Target, a bacterial pleckstrin homology domain-containing protein from Lewinellaceae: METVLFAERQKFNAWWVSVLNIFLFALSLYTYYRLWSIGAGWSGYLAPTGIMLVVIATASVTLRTRITDQTIEAGFSPFLRRRYSRAEVVSAYVRTYDPLLEFGGWGWRFGANGTAFNTMGNQGLQLHLRDGSRLLIGTQQPTLLEQVVKDWMGADAGTVTLPQGPG

Starting design, a 69-residue minibinder: SEEEKEEAAAEFTADLIARPLPVIAEVESGKLSDEEVAETLGKLTSTVLAEYLSFLFFFFMGPPDKKNQ

In silico complex, binder last:
């Protein structure tokens, strides 16, 4: 049985996402109405339905972070999930970062500094994994996450010194 | 830079919003047949869908973890 110690959900709340989704929703409804008014065949509805599905998906995507007593799980629900056991994590700590300088933006990012899962903000949980890879998971609750991770890594987790990425 | 990111998002948003407007005006002019309306809107929505998917794909561009799935 795994006990959940920390859970967080984050959405992409950038203004341009909201504006696009509202507009595309309206465009799809307009297209449905016009196709219905002229008695169009079912195939004409495929593209606007596709737009609707994408709008729904982008509105529903969340960055989920779960820390249990045995694992750290993070990813963009519902299509991406990464799970790491205690044996896989060499160190874990909360730090401030610059998403543009270190990872080139928000989202599912890659770079010389490893992988990042983030949505907004400049604080996150830095993981160093046994295989040498690094993962940063953005958070909006850095103080709580730091305390949970300190306990998760043991009595001295908050004093671990490891190389930081550029930035 | 922050300015480059803001400019890119604004440009994509403006372009994707602006493109349908003249097409809608043509459809509402009353000069197109029912078949032409369906074809025009099909092309418009297919193009918009493809552009949005392309932008989203860029947003989610390839992590190292995919090679190990």
């Amino acid at each position: 049985m795994e006990t959940v110690l920390f859970a967080e959900r984050q959405k992409f709340n950038a203004w341009w996402v909201s504006v696009l989704n509202i507009f595309l929703f309206a465009l799809s409804l307009y297209t449905y109405y016009r196709l219905w008014s002229i008695g169009a065949g079912w195939s004409g509805y495929l593209a606007p339905t596709g737009i609707m599905l994408v709008v729904i998906a982008t509105a529903s995507v969340t960055l989920r972070t779960r820390i249990t007593d045995q694992t750290i799980e993070a990813g963009f629900s519902p299509f991406l999930r990464r799970r790491y056991s205690r044996a896989e994590v060499v160190s874990a700590y909360v730090r401030t970062y610059d998403p543009l300088l270190e990872f080139g933006g928000w989202g599912w990012r890659f770079g010389a500094n490893g992988t990042a899962f983030n949505t907004m903000g400049n604080q996150g949980l830095q993981l160093h994994l046994r295989d040498g890879s690094r993962l940063l998971i953005g958070t909006q609750q850095p103080t709580l996450l730091e305390q949970v991770v300190k306990d998760w890594m043991g009595a001295d987790a908050g004093t671990v010194t490891l190389p930081q990425g550029p930035g | 830079s922050e300015e480059e990111k803001e400019e890119a998002a604004a440009e994509f948003t403006a372009d994707l919003i602006a493109r349908p407007l003249p097409v809608i005006a043509e459809v509402e002019s009353g000069k197109l047949s029912d078949e032409e309306v369906a074809e025009t809107l099909g092309k418009l929505t297919s193009t918009v869908l493809a552009e949005y998917l392309s932008f989203l794909f860029f947003f989610f561009m390839g992590p190292p973890d995919k090679k190990n799935q």

The site is a largely hydrophobic helical surface, running from the target's Trp15 and Trp16 past Leu20 and Leu27 to Arg34 and Ile38, with Ile51 and Val54 alongside. Nearby, the target's Trp108, Arg109 and Phe110 form a short strand. The binder lays two helices across this surface, followed by a loop. All structures and effects here are computed rather than measured, with each effect resting on how a structural model rates the interface. Each variant is compared with the parent sequence, meaning the best design up to that point, and all changes are in the binder.

The first variant is Ala9Tyr/Val27Phe, and per the model, binding moves sharply downward. In the parent's first helix, Ala9 rests against the target's Trp16, while Val27 only grazes the target's Tyr30 and Arg34. The variant cannot be placed on the target with confidence, so there are no reliable new contacts to read. Both changes add aromatic bulk, but either could be responsible, and neither is kept.

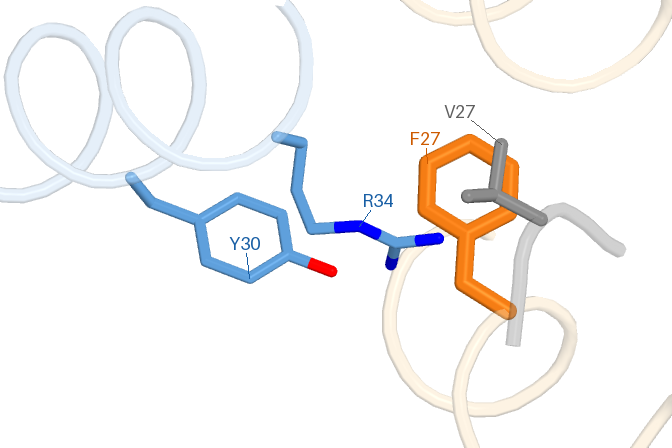
Val27Phe near the target's Tyr30 and Arg34, with the old side chain gray, the new one orange and target residues blue. Throughout, dashed lines are the polar contacts of just the one model drawn; the text goes by what most predictions agree on, which may be fewer bonds.

Ser54Ala/Phe59Arg, in the second helix, is likely an improvement. Position 54 makes no consistent target contact with either side chain. Phe59 merely brushes the target's Trp106 and Arg109, whereas Arg59 lies against Trp16 and makes a backbone hydrogen bond to Arg109. The neighboring binder residue, Phe60, gains a backbone-to-backbone hydrogen bond with the target's Trp108. Arginine's long, charged side chain is well suited to lying along a tryptophan ring, so it is the more obvious explanation, though alanine could also help by favoring the helix. This variant becomes the parent sequence.

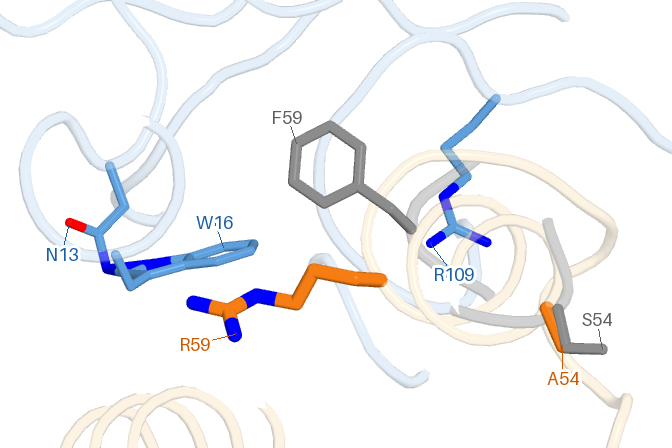
Phe59Arg and Ser54Ala with the target's Asn13, Trp16 and Arg109, the old binder laid onto the new pose.

The binder bearing Asp34Phe/Phe60Tyr is predicted to stick about as well as the parent. Position 34 touches the target's Ile38 as either aspartate or phenylalanine, so the ring finds no new partner. Tyr60 keeps phenylalanine's contacts with the target's Phe12 and Trp16 and the backbone bond to Trp108, giving up Gly107. The added hydroxyl seems tolerable here, but the pair offers no advantage and is left behind.

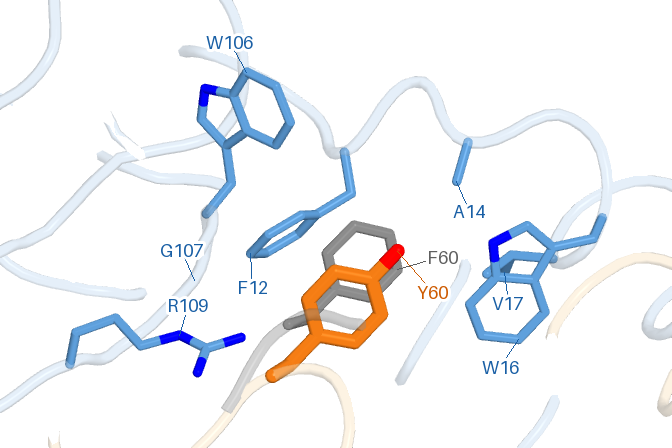
Phe60Tyr among the target's Phe12, Trp16, Val17, Gly107 and Arg109.

With Leu49Glu/Leu56Phe introduced, predicted affinity holds roughly steady. Glu49 still lies over the target's Gly50 and Ile51 and also reaches Val54, presumably using the nonpolar part of its side chain. Leu56 only skims the target's Val54 and Thr58, while Phe56 meets Trp16, Val17 and Thr58. Elsewhere, some contacts form and others lapse. A gain from the larger ring might be offset by placing a charge on a greasy surface, or both changes might be neutral. The parent stays.

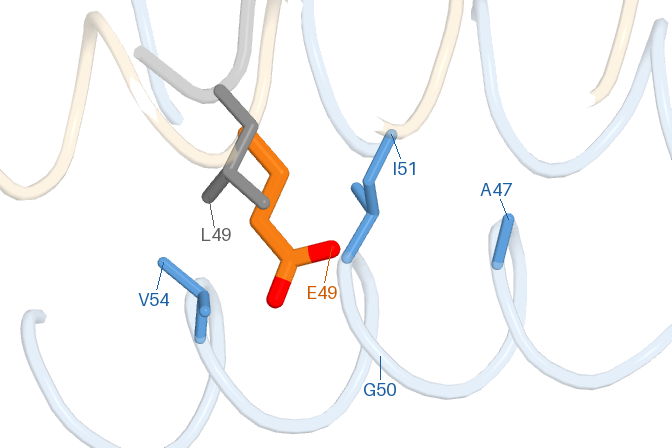
Leu49Glu beside the target's Ala47, Gly50, Ile51 and Val54.

Next comes Phe58Val/Met61Ile: likely a better binder than the parent. At the end of the second helix, Phe58 has little contact with the target's Arg109, but Val58 makes a backbone hydrogen bond to it. In the loop, Met61 leans on the target's Trp108, whereas Ile61 only grazes Trp108 and Arg109. Since side-chain packing does not increase, my inference is that the pair lets the backbone settle more favorably against the strand. Both changes are carried forward.

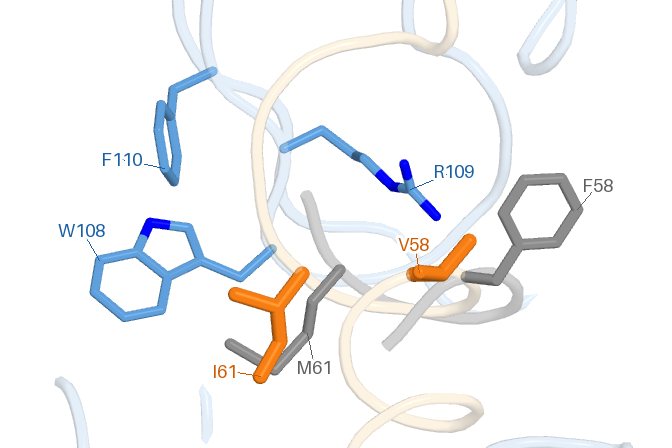
Met61Ile and Phe58Val by the target's Trp108, Arg109 and Phe110.

For Thr13Met/Ala38Gly, modelled binding goes down. Thr13 sits against the target's Val19 and Leu20, and the longer methionine adds Trp15 and Trp16. However, the binder's Glu6 loses its hydrogen bond to Trp15, and Lys5 and Leu56 lose their contacts with Leu100 and Trp16, respectively. Position 38 stays only lightly engaged near the target's Leu35 and Ile38. Methionine may disturb the surrounding fit, and glycine may loosen the second helix. The pair is dropped.

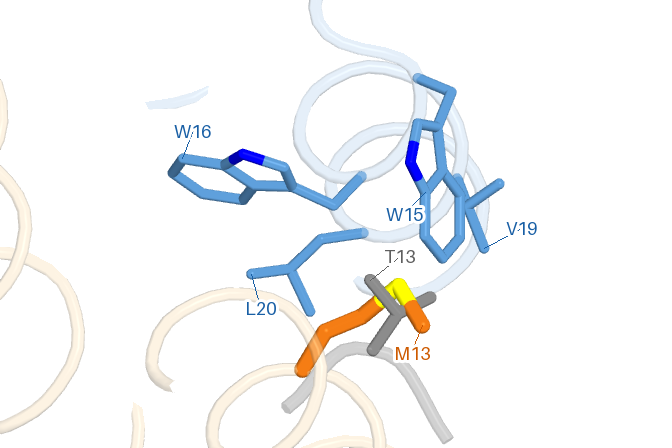
Thr13Met with the target's Trp15, Trp16, Val19 and Leu20.

Glu6Arg/Phe55Tyr is likely a setback. Glu6 both touches and hydrogen-bonds to the target's Trp15, while Arg6 finds no lasting partner. Position 55 stays against the target's Trp16 with either ring. A carboxylate can accept a hydrogen bond from tryptophan's ring NH and an arginine side chain cannot, which makes position 6 the likelier culprit, although the change is not tested alone. The parent is retained.

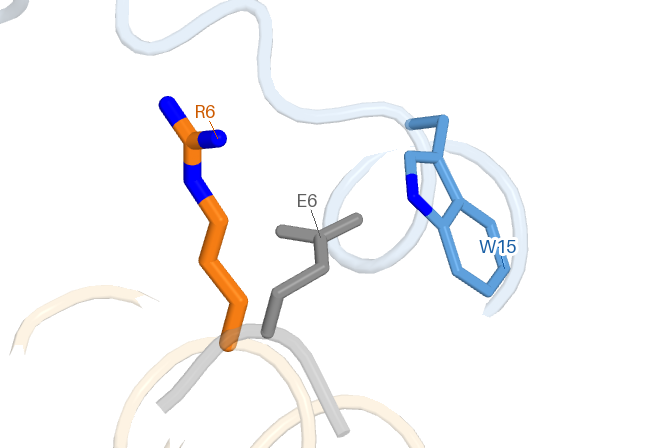
Glu6Arg next to the target's Trp15.

A binder carrying Tyr52Leu/Phe60Tyr is expected to hold on less well than the parent. Tyr52 spans the target's Leu20, Leu24 and Val54 and hydrogen-bonds to Asn21. Leucine keeps Leu24 and Val54 but loses Leu20 and the hydrogen bond. Tyr60 retains the target's Phe12, Trp16 and Trp108 while letting go of Val17. Because Phe60Tyr appears in a neutral pair on an earlier parent, I suspect position 52, where tyrosine serves both a nonpolar patch and a polar residue within it. Neither change is adopted.

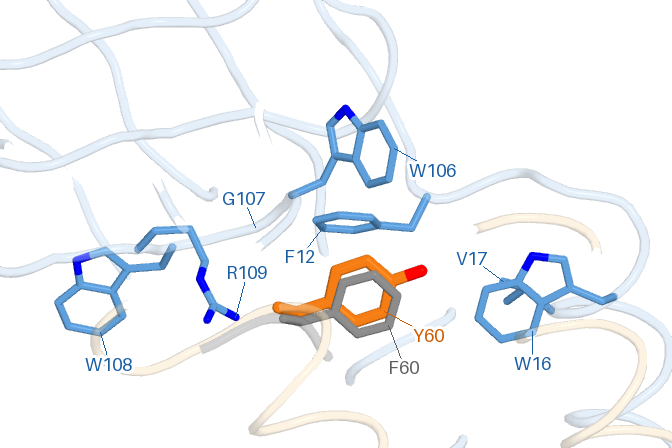
Phe60Tyr with the target's Phe12, Trp16, Val17, Trp108 and Arg109.

On introducing Thr13Phe/Thr45Leu, computed affinity falls. Phe13 keeps the target's Leu20 but loses Val19, and the bond between the binder's Glu6 and the target's Trp15 disappears again. Leu45 adds the target's Leu27 and Pro48 to the Thr31, Ala47 and Ile51 that threonine already touches, but the binder's Val48 loses Leu27. Larger side chains here may displace their neighbors as much as they add packing. Both threonines remain.

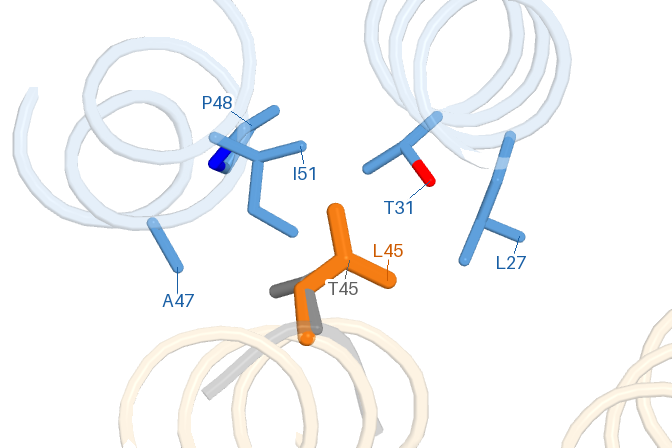
Thr45Leu amid the target's Leu27, Thr31, Ala47, Pro48 and Ile51.

Then Ser46Ala/Leu56His: likely a far poorer binder than the parent. Position 46 hardly reaches the target's Ala47 either way. In this parent, Leu56 contacts the target's Trp16 and Thr58. Histidine keeps only Thr58, and the binder's Phe60 also comes away from Trp16. Since phenylalanine at 56 is tolerated in an earlier pair, histidine's polarity is a more plausible problem than its ring shape. The variant is discarded.

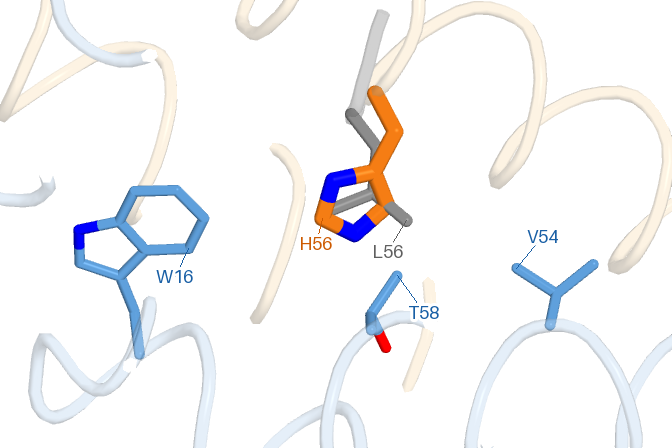
Leu56His near the target's Trp16, Val54 and Thr58.

According to the model, Glu2Ile/Phe60Gln shifts binding downward. Position 2 touches the target's Trp106 before and after. Phe60 nestles among the target's Phe12, Trp16 and Val17 while bonding to the Trp108 backbone. Gln60 gives all of that up and just brushes Trp106 and Arg109, and the binder's Arg59 loses Trp16 too. A flexible amide is probably a poor substitute for a ring in this hydrophobic cluster. The parent stands.

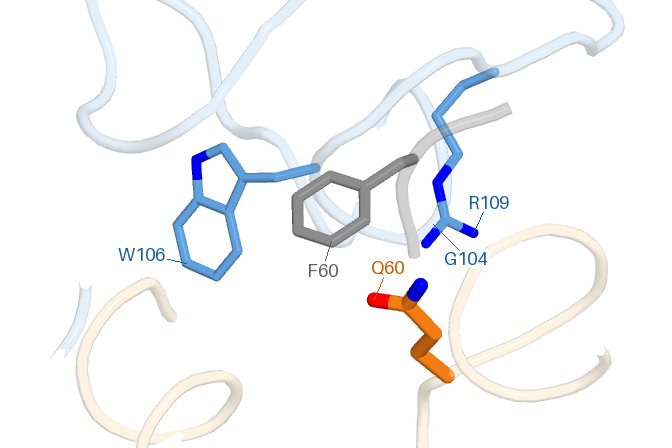
Phe60Gln with the target's Gly104, Trp106 and Arg109, the old binder laid onto the new pose.

Val27Tyr/Val58Gln is likely a step up. Where Val27 scarcely reaches the target, Tyr27 lies against Arg34 and hydrogen-bonds to it. The binder's Ala38 also settles onto the target's Arg34, Leu35 and Ile38. Meanwhile, Gln58 gives up the backbone bond to Arg109, and the binder's Glu28 loses its bond to Tyr30. Tyrosine looks like the useful change, offering arginine both a flat surface and a hydrogen-bond acceptor. The phenylalanine tried earlier lacks that acceptor, but different companion changes and parents prevent a clean comparison. This is the new parent sequence.

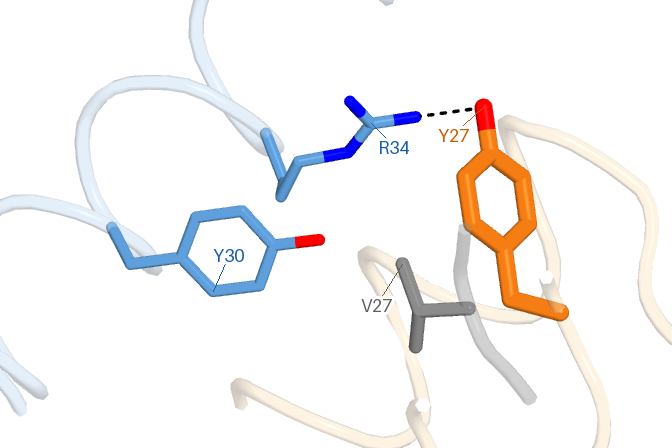
Val27Tyr beside the target's Tyr30 and Arg34.

With Ala9Tyr/Glu35Trp, the binder is predicted to stick less well than the parent. Tyr9 adds the target's Trp15 to alanine's contact with Trp16, and Trp35 touches the target's Ile38 just as glutamate does. These contacts do not explain the decline. Tyr9 has now appeared in two unfavorable pairs, which is suggestive without isolating it. Neither change is kept.

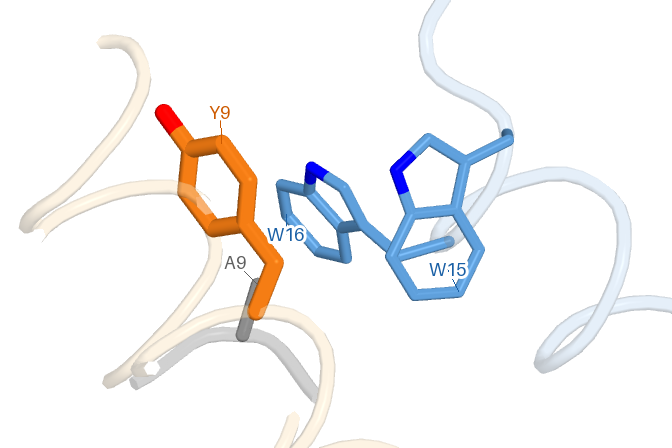
Ala9Tyr against the target's Trp15 and Trp16.

Once Gly42Ser/Leu49Tyr is introduced, expected affinity drops. Position 42 remains in marginal contact near the target's Thr31. Tyr49 keeps the target's Ile51 but trades Gly50 for Val54, which the binder's Tyr52 then loses. The binder's Thr45 gains a hydrogen bond to Thr31, yet both it and Leu41 stop packing there. The extra bulk may nudge the second helix out of its close fit. The parent is unchanged.

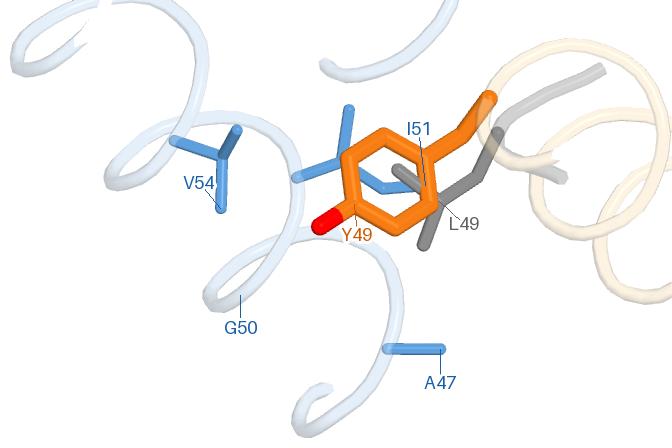
Leu49Tyr over the target's Ala47, Gly50, Ile51 and Val54.

Now Ala38Ser/Phe60Met: likely a weaker binder than the parent. Ser38 hydrogen-bonds to the target's Arg34, including its backbone, but loses alanine's contact with Leu35. Met60 preserves the Phe12 contact and the Trp108 backbone bond while losing Trp16 and Val17. This suggests that hydrophobicity alone is not enough at 60 and that a broad ring fits better, though serine may share the blame. The pair is set aside.

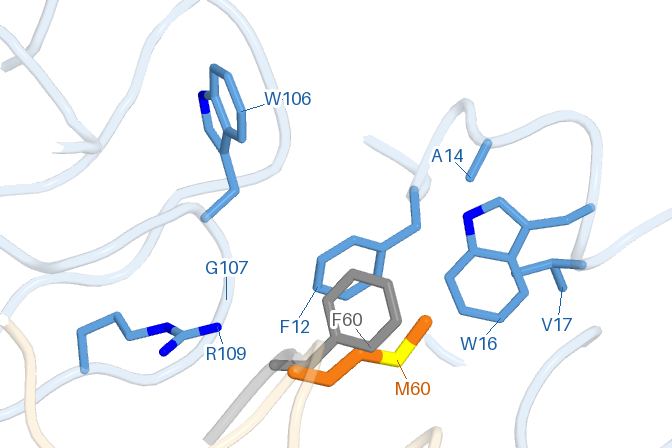
Phe60Met among the target's Phe12, Trp16, Val17 and Arg109.

For Ala38Tyr/Leu41Val, the model has binding moving down. Tyr38 leaves alanine's spot against the target's Arg34, Leu35 and Ile38 and reaches Ala40 and Gly44, hydrogen-bonding to Ser43 and the Gly44 backbone. The shorter Val41 keeps the target's Thr31 and picks up Leu35 but loses Tyr30 and Arg34. The binder's Tyr27 also loses its bond to Arg34. The new contacts apparently do not repay the loosened grip on that arginine, and the parent stays.

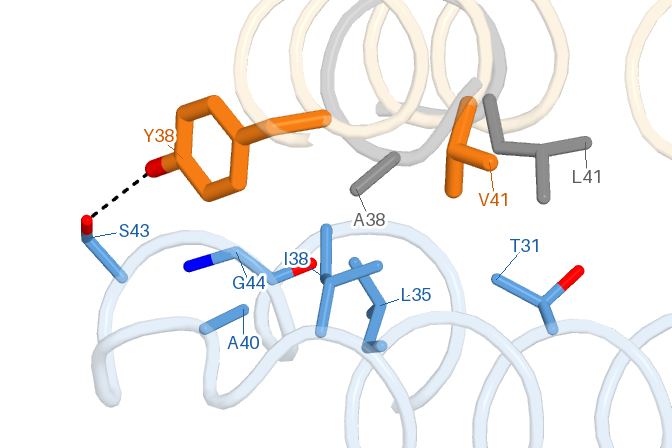
Ala38Tyr and Leu41Val with the target's Thr31, Leu35, Ile38, Ala40, Ser43 and Gly44, the old binder laid onto the new pose.

The best design overall carries Val27Tyr/Ser54Ala/Phe58Gln/Phe59Arg/Met61Ile relative to the start. It is predicted to bind far better than the starting design, with a confidently modelled interface.

Final sequence: SEEEKEEAAAEFTADLIARPLPVIAEYESGKLSDEEVAETLGKLTSTVLAEYLAFLFQRFIGPPDKKNQ

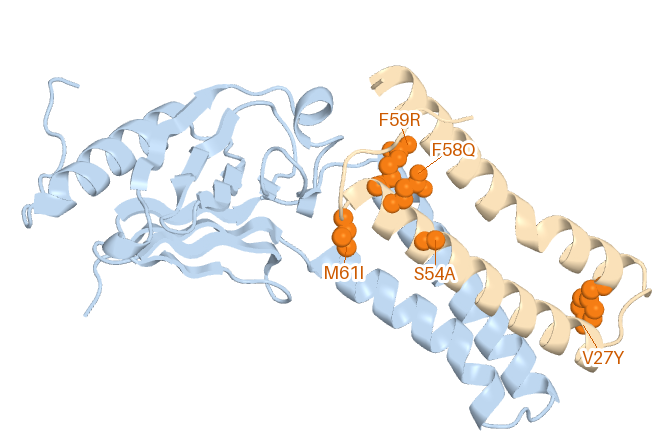
The whole final complex, with the target pale blue, the binder pale orange and side chains that differ from the start as orange spheres.

Bearing in mind that every change comes in a pair, the predictions favor a binder that holds both ends of the site. Around the target's Trp16, they favor nonpolar side chains at binder positions 55 and 56, arginine at 59 and an aromatic ring at 60, with the backbone of 60, 62 and 63 bonding to the Trp108 to Phe110 strand. Glu6 supplies an acceptor for the target's Trp15. In the middle, the binder's Tyr52 covers the target's leucines while bonding to Asn21. At the other end, the binder's Tyr27, Ala38 and Leu41 gather around the target's Arg34.

The predictions argue against histidine at binder position 56, glutamine or methionine at 60, arginine at 6 and leucine at 52. They also favor keeping 9, 13, 38, 42 and 45 compact, with alanine preferred at 38, since the new contacts that larger side chains make there often come with losses elsewhere.